# Nanobody mutations at the helical face of a clostridial MpsC domain

The target was an MpsC domain-containing protein from Clostridia, annotated as part of a Na+-translocating, membrane potential-generating system. The sequence used may represent just one domain of it. The site lay mostly on helices, where arginines and glutamates sit among hydrophobic side chains.

Target sequence: MLKNKPMLEKELKRLIVRIHREVYGKGPEDVWVQINYNIATFCCSKSLTHMEEFLLSVPGGEEEVLRLRKNVAGYIKPRLLSEIEIACGVKVLRLTADLCVRTKTLFGAILFQDGFDEKPF

The binder was a 113-residue nanobody, numbered here sequentially rather than by an antibody scheme.

Starting sequence: EVQLVESGGGVVQPGGSLRLSCVASRIIPDIEIDAWYRQTPGNQRDWLATIYFNGGTSYADSVKGRFTVSRDNAKNTVYLQMNSLRPEDTALYYCRDDLNDYWGQGTLVTVSS

Predicted structure:
Amino acid sequence: MLKNKPMLEKELKRLIVRIHREVYGKGPEDVWVQINYNIATFCCSKSLTHMEEFLLSVPGGEEEVLRLRKNVAGYIKPRLLSEIEIACGVKVLRLTADLCVRTKTLFGAILFQDGFDEKPF
Amino acid sequence: EVQLVESGGGVVQPGGSLRLSCVASRIIPDIEIDAWYRQTPGNQRDWLATIYFNGGTSYADSVKGRFTVSRDNAKNTVYLQMNSLRPEDTALYYCRDDLNDYWGQGTLVTVSS
């Protein structure tokens, strides 16, 4: 199938924003997606909800935000993997994400079974 | 000004079918109609279906198996085929370009006996 990297990057951006809004009630403000061969990297800025922002001001709150995000991510992972495979037409081998509380940034990577452009090696 | 225009709404009996259409009021290279939403009074717009560039589709659980989204690239038109309609499907139905945040005006679907 046509391997149009800019279009696939747009599709992944749409998917990330939509699911984040559905699960957390708020979409991230800025989302970057870049595909290199069989890996997509992404970064979502200003991704914290009002409740999470409040918790950052309370002792122990940072740990609670990280725990909540990890648990919620675990529950949505099967759906997210399925949606990514539909959007890109390629099987996902691994999805990882992490939240940097300091910069309020959600970032991660998607490892695909097949590449979308020329092998770099 | 770009407007997305939904059509095909109406009144149907439970178990009936409707096909909604969505077009952009003018052609712009960056417009990509890709999603359908619906809204009942006093509620937020709920996502229903998305069609990706490669033709893959995704659906909310509430409509999976009953609704089908499709696209005709030659006409720049996106469709929502709604089958086995239920009274709870009564809503204003919107199409959207999710990336560029363009919405239509909505088309009303009423399912009543």

All structures and effects described here are unverified predictions from a structural model, not measurements.

In the starting design, Asp34 of CDR1 and Asp97 of CDR3 formed salt bridges with target Arg14. In CDR2, Tyr52 hydrogen-bonded to target Arg18 and Glu83, Phe53 lay against target Met7 and Glu11, and Asn54 hydrogen-bonded to the target backbone at Ile86 and Ala87. Framework Trp47 rested on target Arg18 and Glu22. Each mutant was built on the best design so far, the incumbent, and compared with it.

## CDR2 near target Ile86 and Arg18

T57F was predicted to reduce affinity. In CDR2, Thr57 had only grazed target Ile86, and with phenylalanine there the model could not place the nanobody with confidence. An aromatic ring might seem a good partner for isoleucine, but there may have been too little room for it. The starting design remained the incumbent.

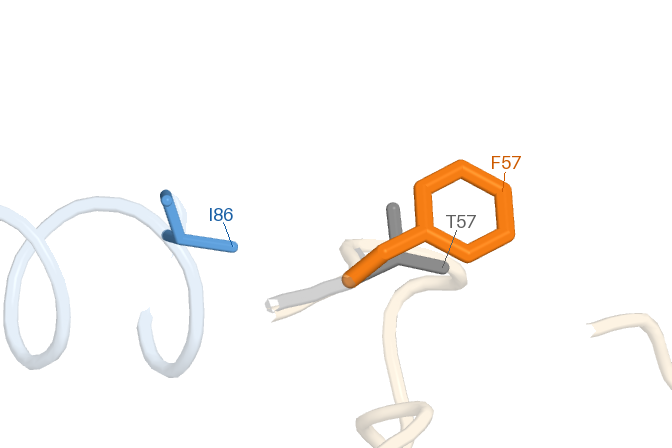
T57F beside target Ile86, with the old side chain in gray, the new one in orange and target residues in blue. The close-ups each come from a single predicted structure, whose polar contacts are dashed; the description keeps to bonds found in a majority of the models.

Following T50W, the binder was predicted to bind more strongly. Thr50 of CDR2 had made only marginal contact with target Arg18, whereas tryptophan packed against Arg18, Ile19 and Glu83. Its broad ring probably covered surface that threonine could not reach, including the nonpolar stems of the charged residues.

The surroundings changed too. Binder Asp34 and Asp98 gained salt bridges to target Arg18, while Trp47 lost its packing on that arginine and Tyr52 its hydrogen bond to it. T50W was carried forward.

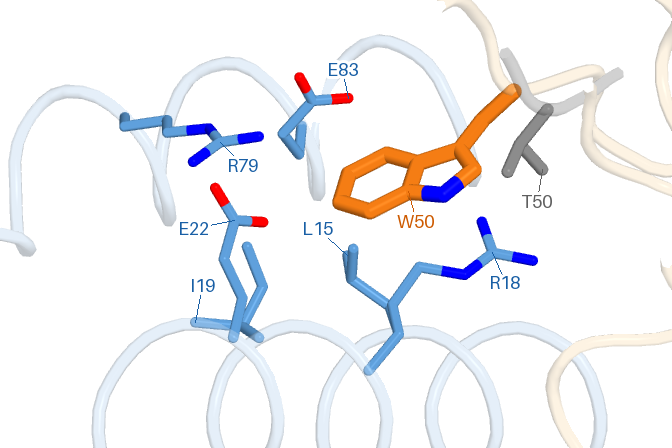
T50W among target Leu15, Arg18, Ile19, Glu22, Arg79 and Glu83.

## CDR1 and CDR2 along the charged face

For P29F+S58D, the computed verdict was strongly destabilizing for binding. Pro29 in CDR1 had no consistent contact with the target, and Ser58 in CDR2 had hydrogen-bonded to target Glu83. The mutant had no reliable binding pose. Aspartate could have repelled Glu83, and losing proline could have reshaped CDR1, but the pair did not separate these possibilities. Neither mutation was kept.

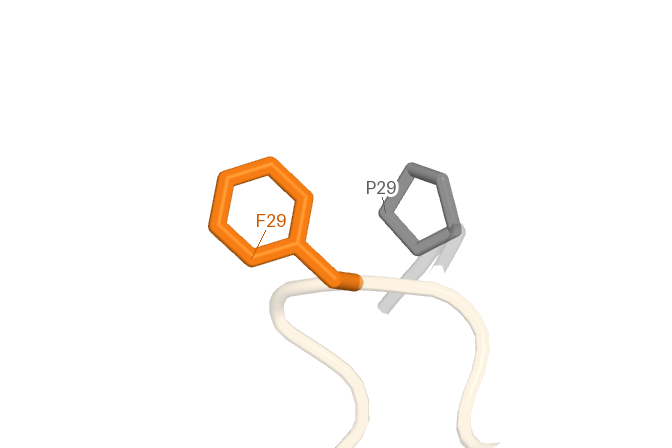
P29F laid onto the incumbent's pose, with no target residue close enough to be drawn.

The D34W mutant showed greatly reduced predicted binding and was dropped. Binder Asp34 had packed on target Arg14 and formed salt bridges with Arg14 and Arg18, but with tryptophan no credible complex emerged. The mutation removed a negative charge from beside these arginines and added considerable bulk, either of which could have mattered.

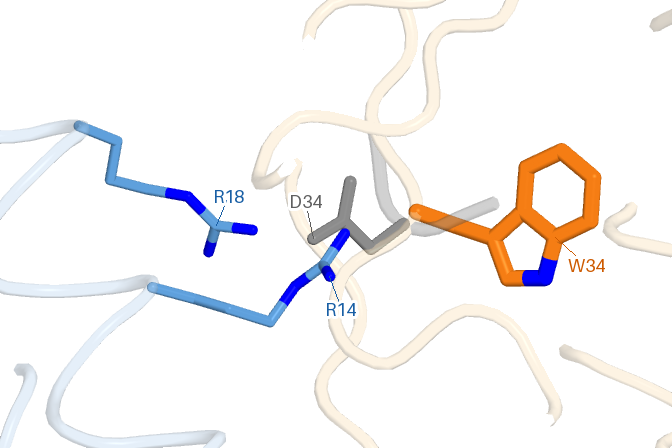
D34W overlaid on the incumbent's pose near target Arg14 and Arg18.

E32Q+F53L was a probable improvement in modelled binding. Glu32 in CDR1 had sat close to the like charge of target Glu11. Glutamine hydrogen-bonded to Glu11 instead, packed on target Arg14 and made a backbone hydrogen bond with it. In CDR2, Leu53 kept the phenylalanine's packing on target Met7 and Glu11 and its backbone hydrogen bond to Glu11.

Replacing a repulsive carboxylate with an amide of similar size is a plausible explanation, although neither mutation was tested alone. Both entered the incumbent.

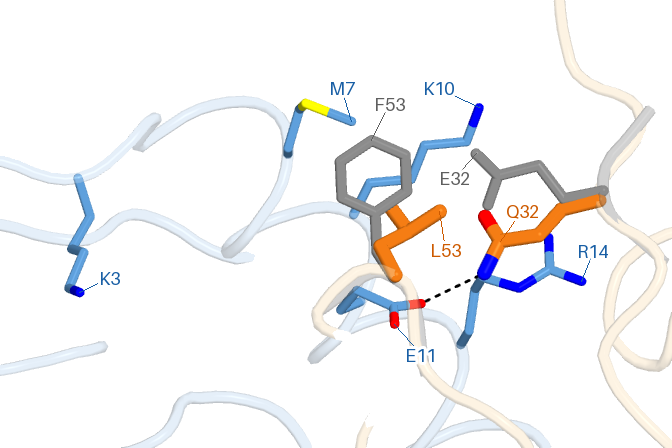
E32Q+F53L near target Met7, Lys10, Glu11 and Arg14.

## Around target Glu83 and Ile86, and the CDR3 aspartates

With Y52F+D98N, what followed for predicted binding was severe impairment. Binder Tyr52 had packed on target Glu11, Ile86 and Ala87 while hydrogen-bonding to Glu83. Asp98 in CDR3 had a salt bridge to target Arg18 and a backbone hydrogen bond with Arg21.

Both substitutions roughly preserved shape, but one removed a hydroxyl and the other a charge, and the model no longer settled on a pose. Either loss could have been responsible, and the incumbent stood.

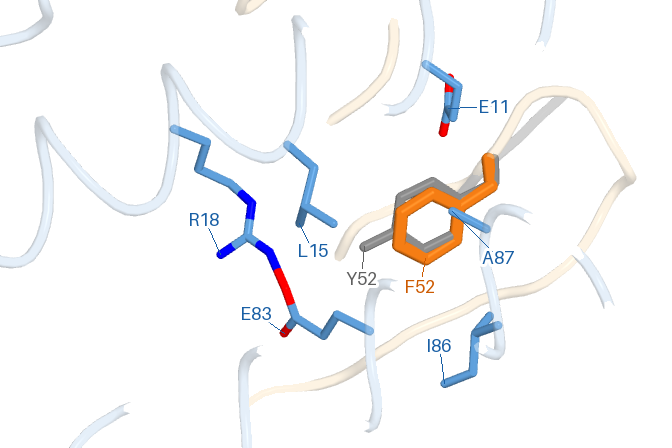
Y52F among target Glu11, Leu15, Arg18, Glu83, Ile86 and Ala87.

T57A came out as affinity-enhancing in the model. Binder Ala57 brushed target Ile86 just as threonine had, and elsewhere binder Asp30 lost a salt bridge to target Lys10, so the contacts did not explain the gain. Together with T57F, the result suggested that a small side chain suits this position. T57A was carried forward.

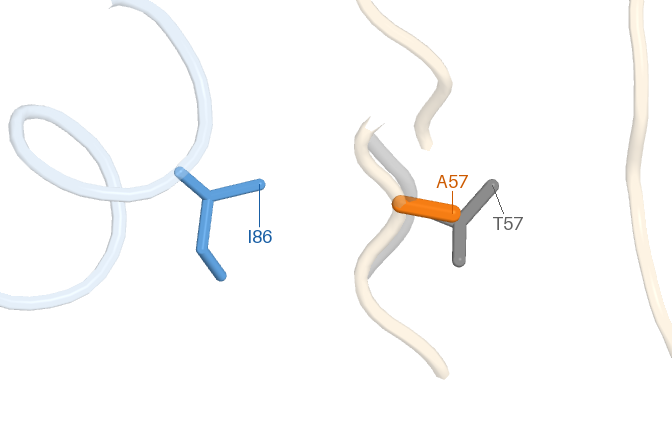
T57A next to target Ile86.

After Y52P, the nanobody was expected to bind far more weakly, and the mutation was discarded. No dependable pose remained in which to trace the tyrosine's packing on target Glu11, Ile86 and Ala87 or its hydrogen bond to Glu83. Proline has neither the reach nor the hydroxyl for those contacts, and it may also have distorted the CDR2 backbone.

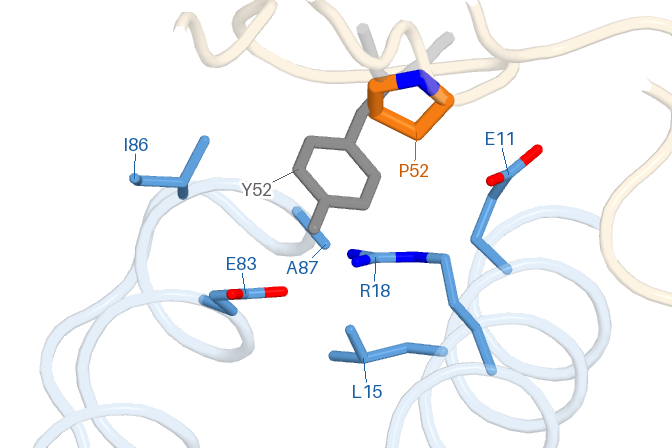
Y52P with target Glu11, Leu15, Arg18, Glu83, Ile86 and Ala87.

The predicted verdict on D97S was destabilizing for binding. Asp97 in CDR3 had formed a salt bridge with target Arg14, which serine scarcely touched. The shorter, neutral side chain presumably could not replace the attraction between carboxylate and guanidinium. Aspartate was retained.

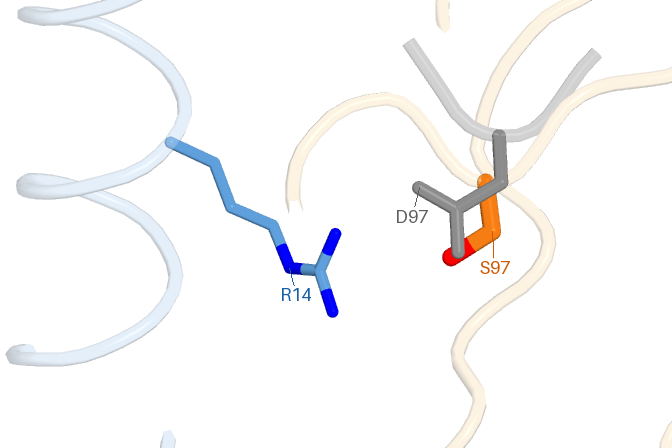
D97S beside target Arg14.

The S58P mutant showed reduced binding in the model. Binder Ser58 had hydrogen-bonded to target Glu83, while proline, which has no donor to offer, made only slight contact with it.

The effects spread through the binder: Trp50 lost its packing on target Ile19 and Glu83, and Asp34 lost its salt bridge to target Arg18. Tyr52 gained packing on target Leu15 and a hydrogen bond to Arg18, and Asp98 gained a salt bridge to target Arg21. These gains apparently did not compensate, and serine stayed.

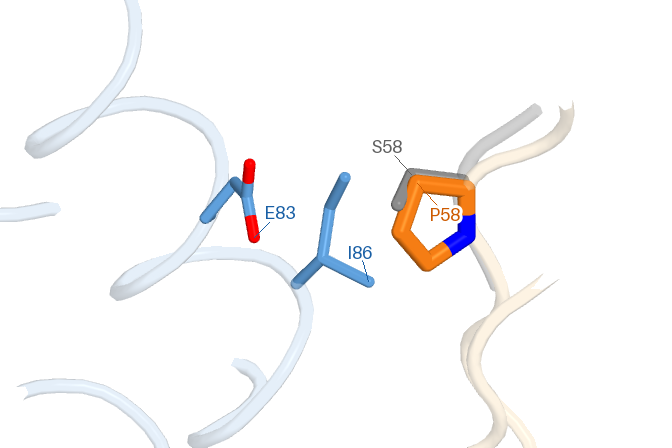
S58P near target Glu83 and Ile86.

Y52K was a probable major impairment to computed binding. Lysine might in principle have paired with target Glu11 or Glu83, both of which binder Tyr52 had contacted, but the mutant could not be positioned convincingly. A flexible, charged chain was probably a poor substitute for a flat ring against target Ile86 and Ala87. The incumbent kept its tyrosine.

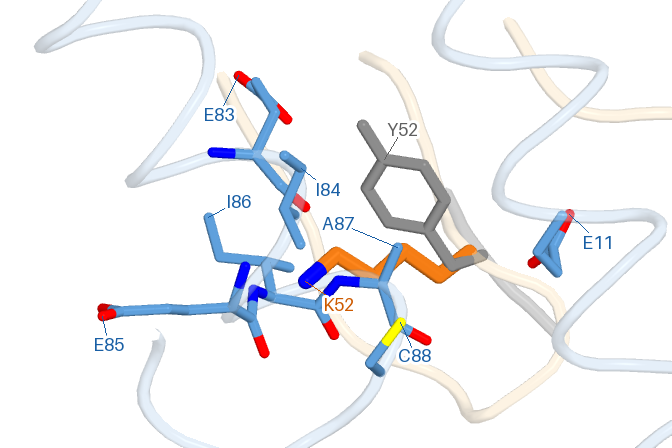
Y52K laid onto the incumbent's pose near target Glu11, Glu83, Ile86 and Ala87.

## Around target Met7 and Glu11

The binder was next changed by Q32E+L53H, and predicted binding suffered. Binder Glu32 kept the packing and backbone hydrogen bond with target Arg14, but traded glutamine's hydrogen bond to target Glu11 for a like-charge approach. His53 still lay against target Met7 and Glu11, without leucine's backbone hydrogen bond to Glu11. Renewed repulsion fitted the earlier result at position 32, though histidine could have shared the blame. Neither was adopted.

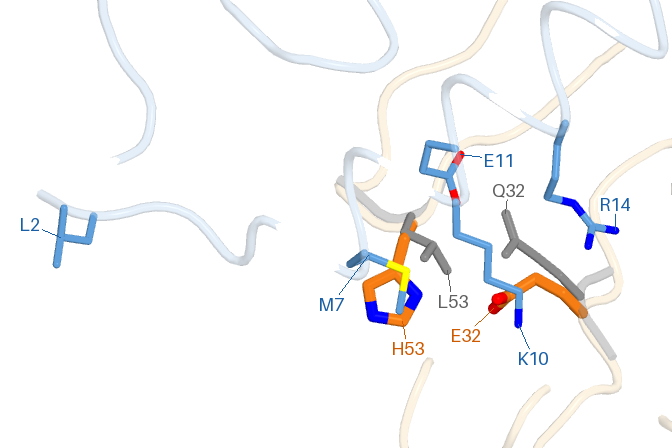
Q32E+L53H near target Leu2, Met7, Lys10, Glu11 and Arg14.

Q32R was computed to be affinity-reducing. Binder Arg32 formed a salt bridge with target Glu11 and still packed on target Arg14, but it brought a positive charge close to that arginine and lost the backbone hydrogen bond with it. Because this position faced both an acid and a base, either charge appeared to meet an unfavorable neighbor. Neutral glutamine was retained.

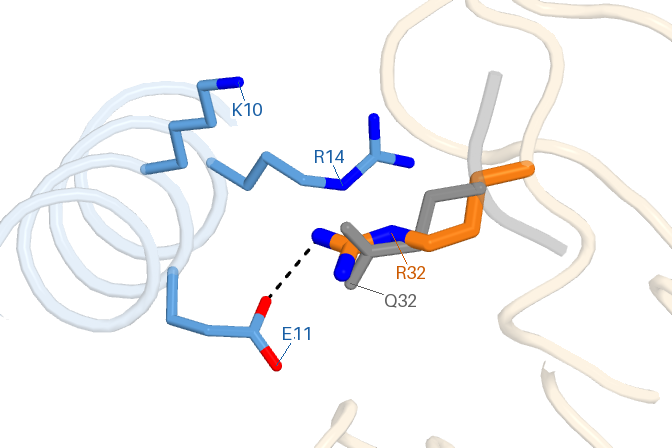
Q32R with target Lys10, Glu11 and Arg14.

Following L53Y, the binder was predicted to bind about as strongly as before. Like leucine and phenylalanine, tyrosine at this CDR2 position packed on target Met7 and Glu11 and kept the backbone hydrogen bond to Glu11. Its ring and hydroxyl seemed to add nothing useful, and Leu53 stayed in the incumbent.

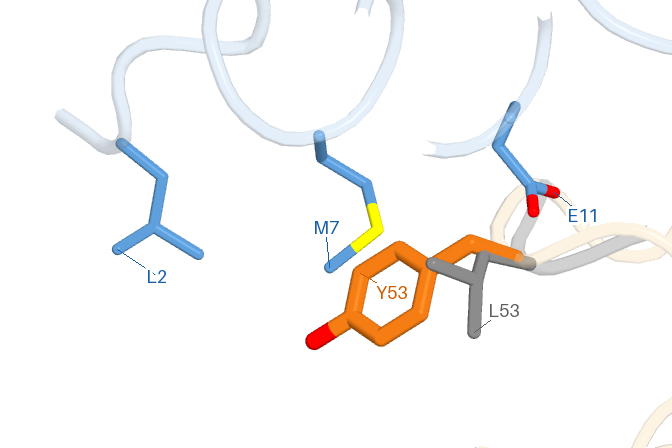
L53Y beside target Leu2, Met7 and Glu11.

## Around target Arg14 and Arg18

For D34P, the modelled verdict was heavily destabilizing for binding. Binder Asp34 had bridged to target Arg14 and Arg18, and the proline mutant yielded no trustworthy pose. Like tryptophan, proline removed the charge, although its constraint on the backbone may have added to the damage. It was not kept.

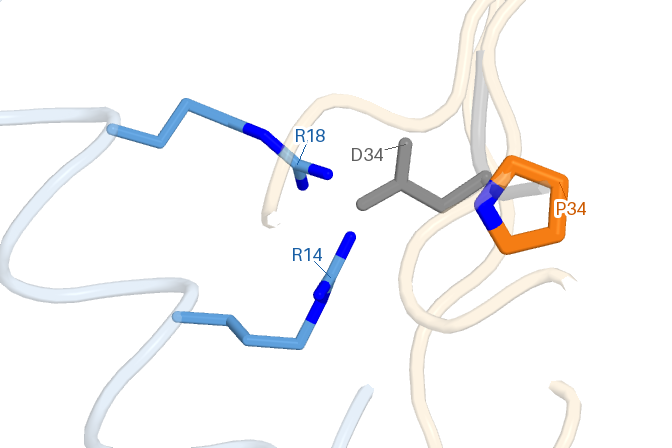
D34P overlaid on the incumbent's pose beside target Arg14 and Arg18.

The D34N+S58G mutant showed much poorer predicted binding and was set aside. Asparagine preserved the size of binder Asp34 without the charge that paired with target Arg14 and Arg18. Glycine removed the serine side chain that had faced target Glu83, where Ser58 made a hydrogen bond. The model found no convincing arrangement. This agreed with a need for negative charge at position 34, but the accompanying mutation prevented a clean test.

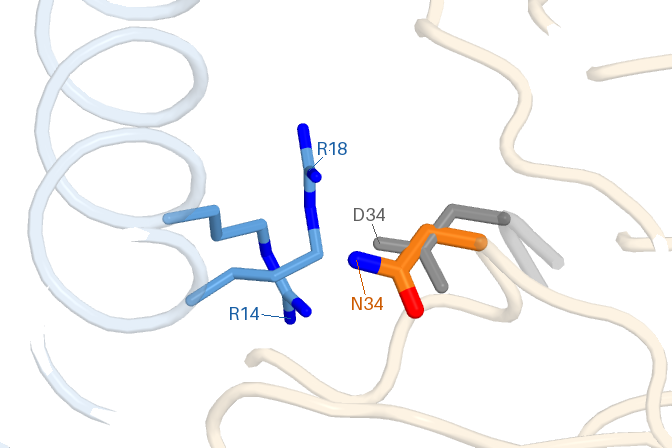
D34N near target Arg14 and Arg18.

W50N was predicted to be a large impairment. Binder Asn50 packed on target Arg18 and hydrogen-bonded to it, but lacked tryptophan's contacts with Ile19 and Glu83. Binder Asp34 also lost its salt bridge to Arg18, and Ser58 exchanged its hydrogen bond to Glu83 for packing alone.

New packing by binder Trp47 on target Arg79 and by Leu99 on target Lys13 did not make up the difference. As with threonine, a small polar residue seemed unable to fill this part of the interface, and Trp50 remained.

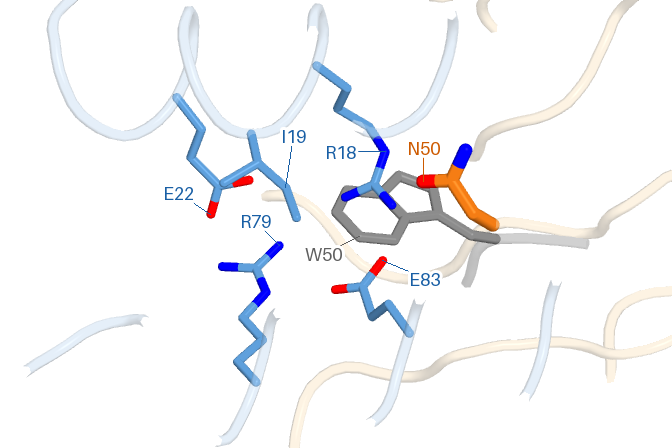
W50N among target Arg18, Ile19, Glu22, Arg79 and Glu83.

## The resulting complex

The best design overall carried E32Q+T50W+F53L+T57A. It was predicted to bind far better than the starting nanobody, with moderate confidence in the modelled interface.

Final sequence: EVQLVESGGGVVQPGGSLRLSCVASRIIPDIQIDAWYRQTPGNQRDWLAWIYLNGGASYADSVKGRFTVSRDNAKNTVYLQMNSLRPEDTALYYCRDDLNDYWGQGTLVTVSS

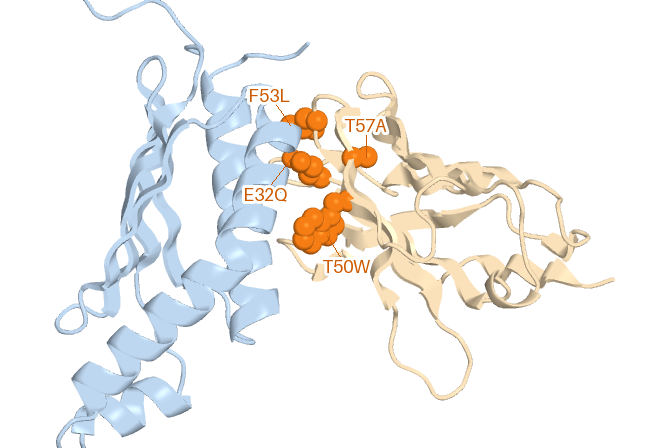
The whole final complex, with the target in pale blue, the binder in pale orange and the side chains that differ from the start as orange spheres.

## What this target wants from a binder

The predictions favored acidic side chains facing target Arg14 and Arg18. Binder Asp34 reached both, and Asp97 paired with Arg14. Asp98 paired with Arg18, though its contribution was never isolated. At binder position 32, next to both target Glu11 and Arg14, they favored neutral, hydrogen-bonding glutamine over either charge.

In CDR2, they favored a large aromatic residue at position 50, with tryptophan covering target Arg18, Ile19 and Glu83. They also favored tyrosine at 52, combining packing on target Ile86 and Ala87 with a hydrogen bond to Glu83, a small donor such as serine at 58, and alanine at 57. Position 53 accepted leucine or tyrosine against target Met7 and Glu11. Binder Asn54, bonded to the target backbone, and Leu99, packed on target Arg14 and Val17, were never varied, nor was Arg96, which remained near the like charge of target Arg21.

The predictions argued against neutralizing binder Asp34 or Asp97, shrinking Trp50, replacing Tyr52, adding bulk at 57, placing a charge at 32, or introducing proline at 34, 52 or 58.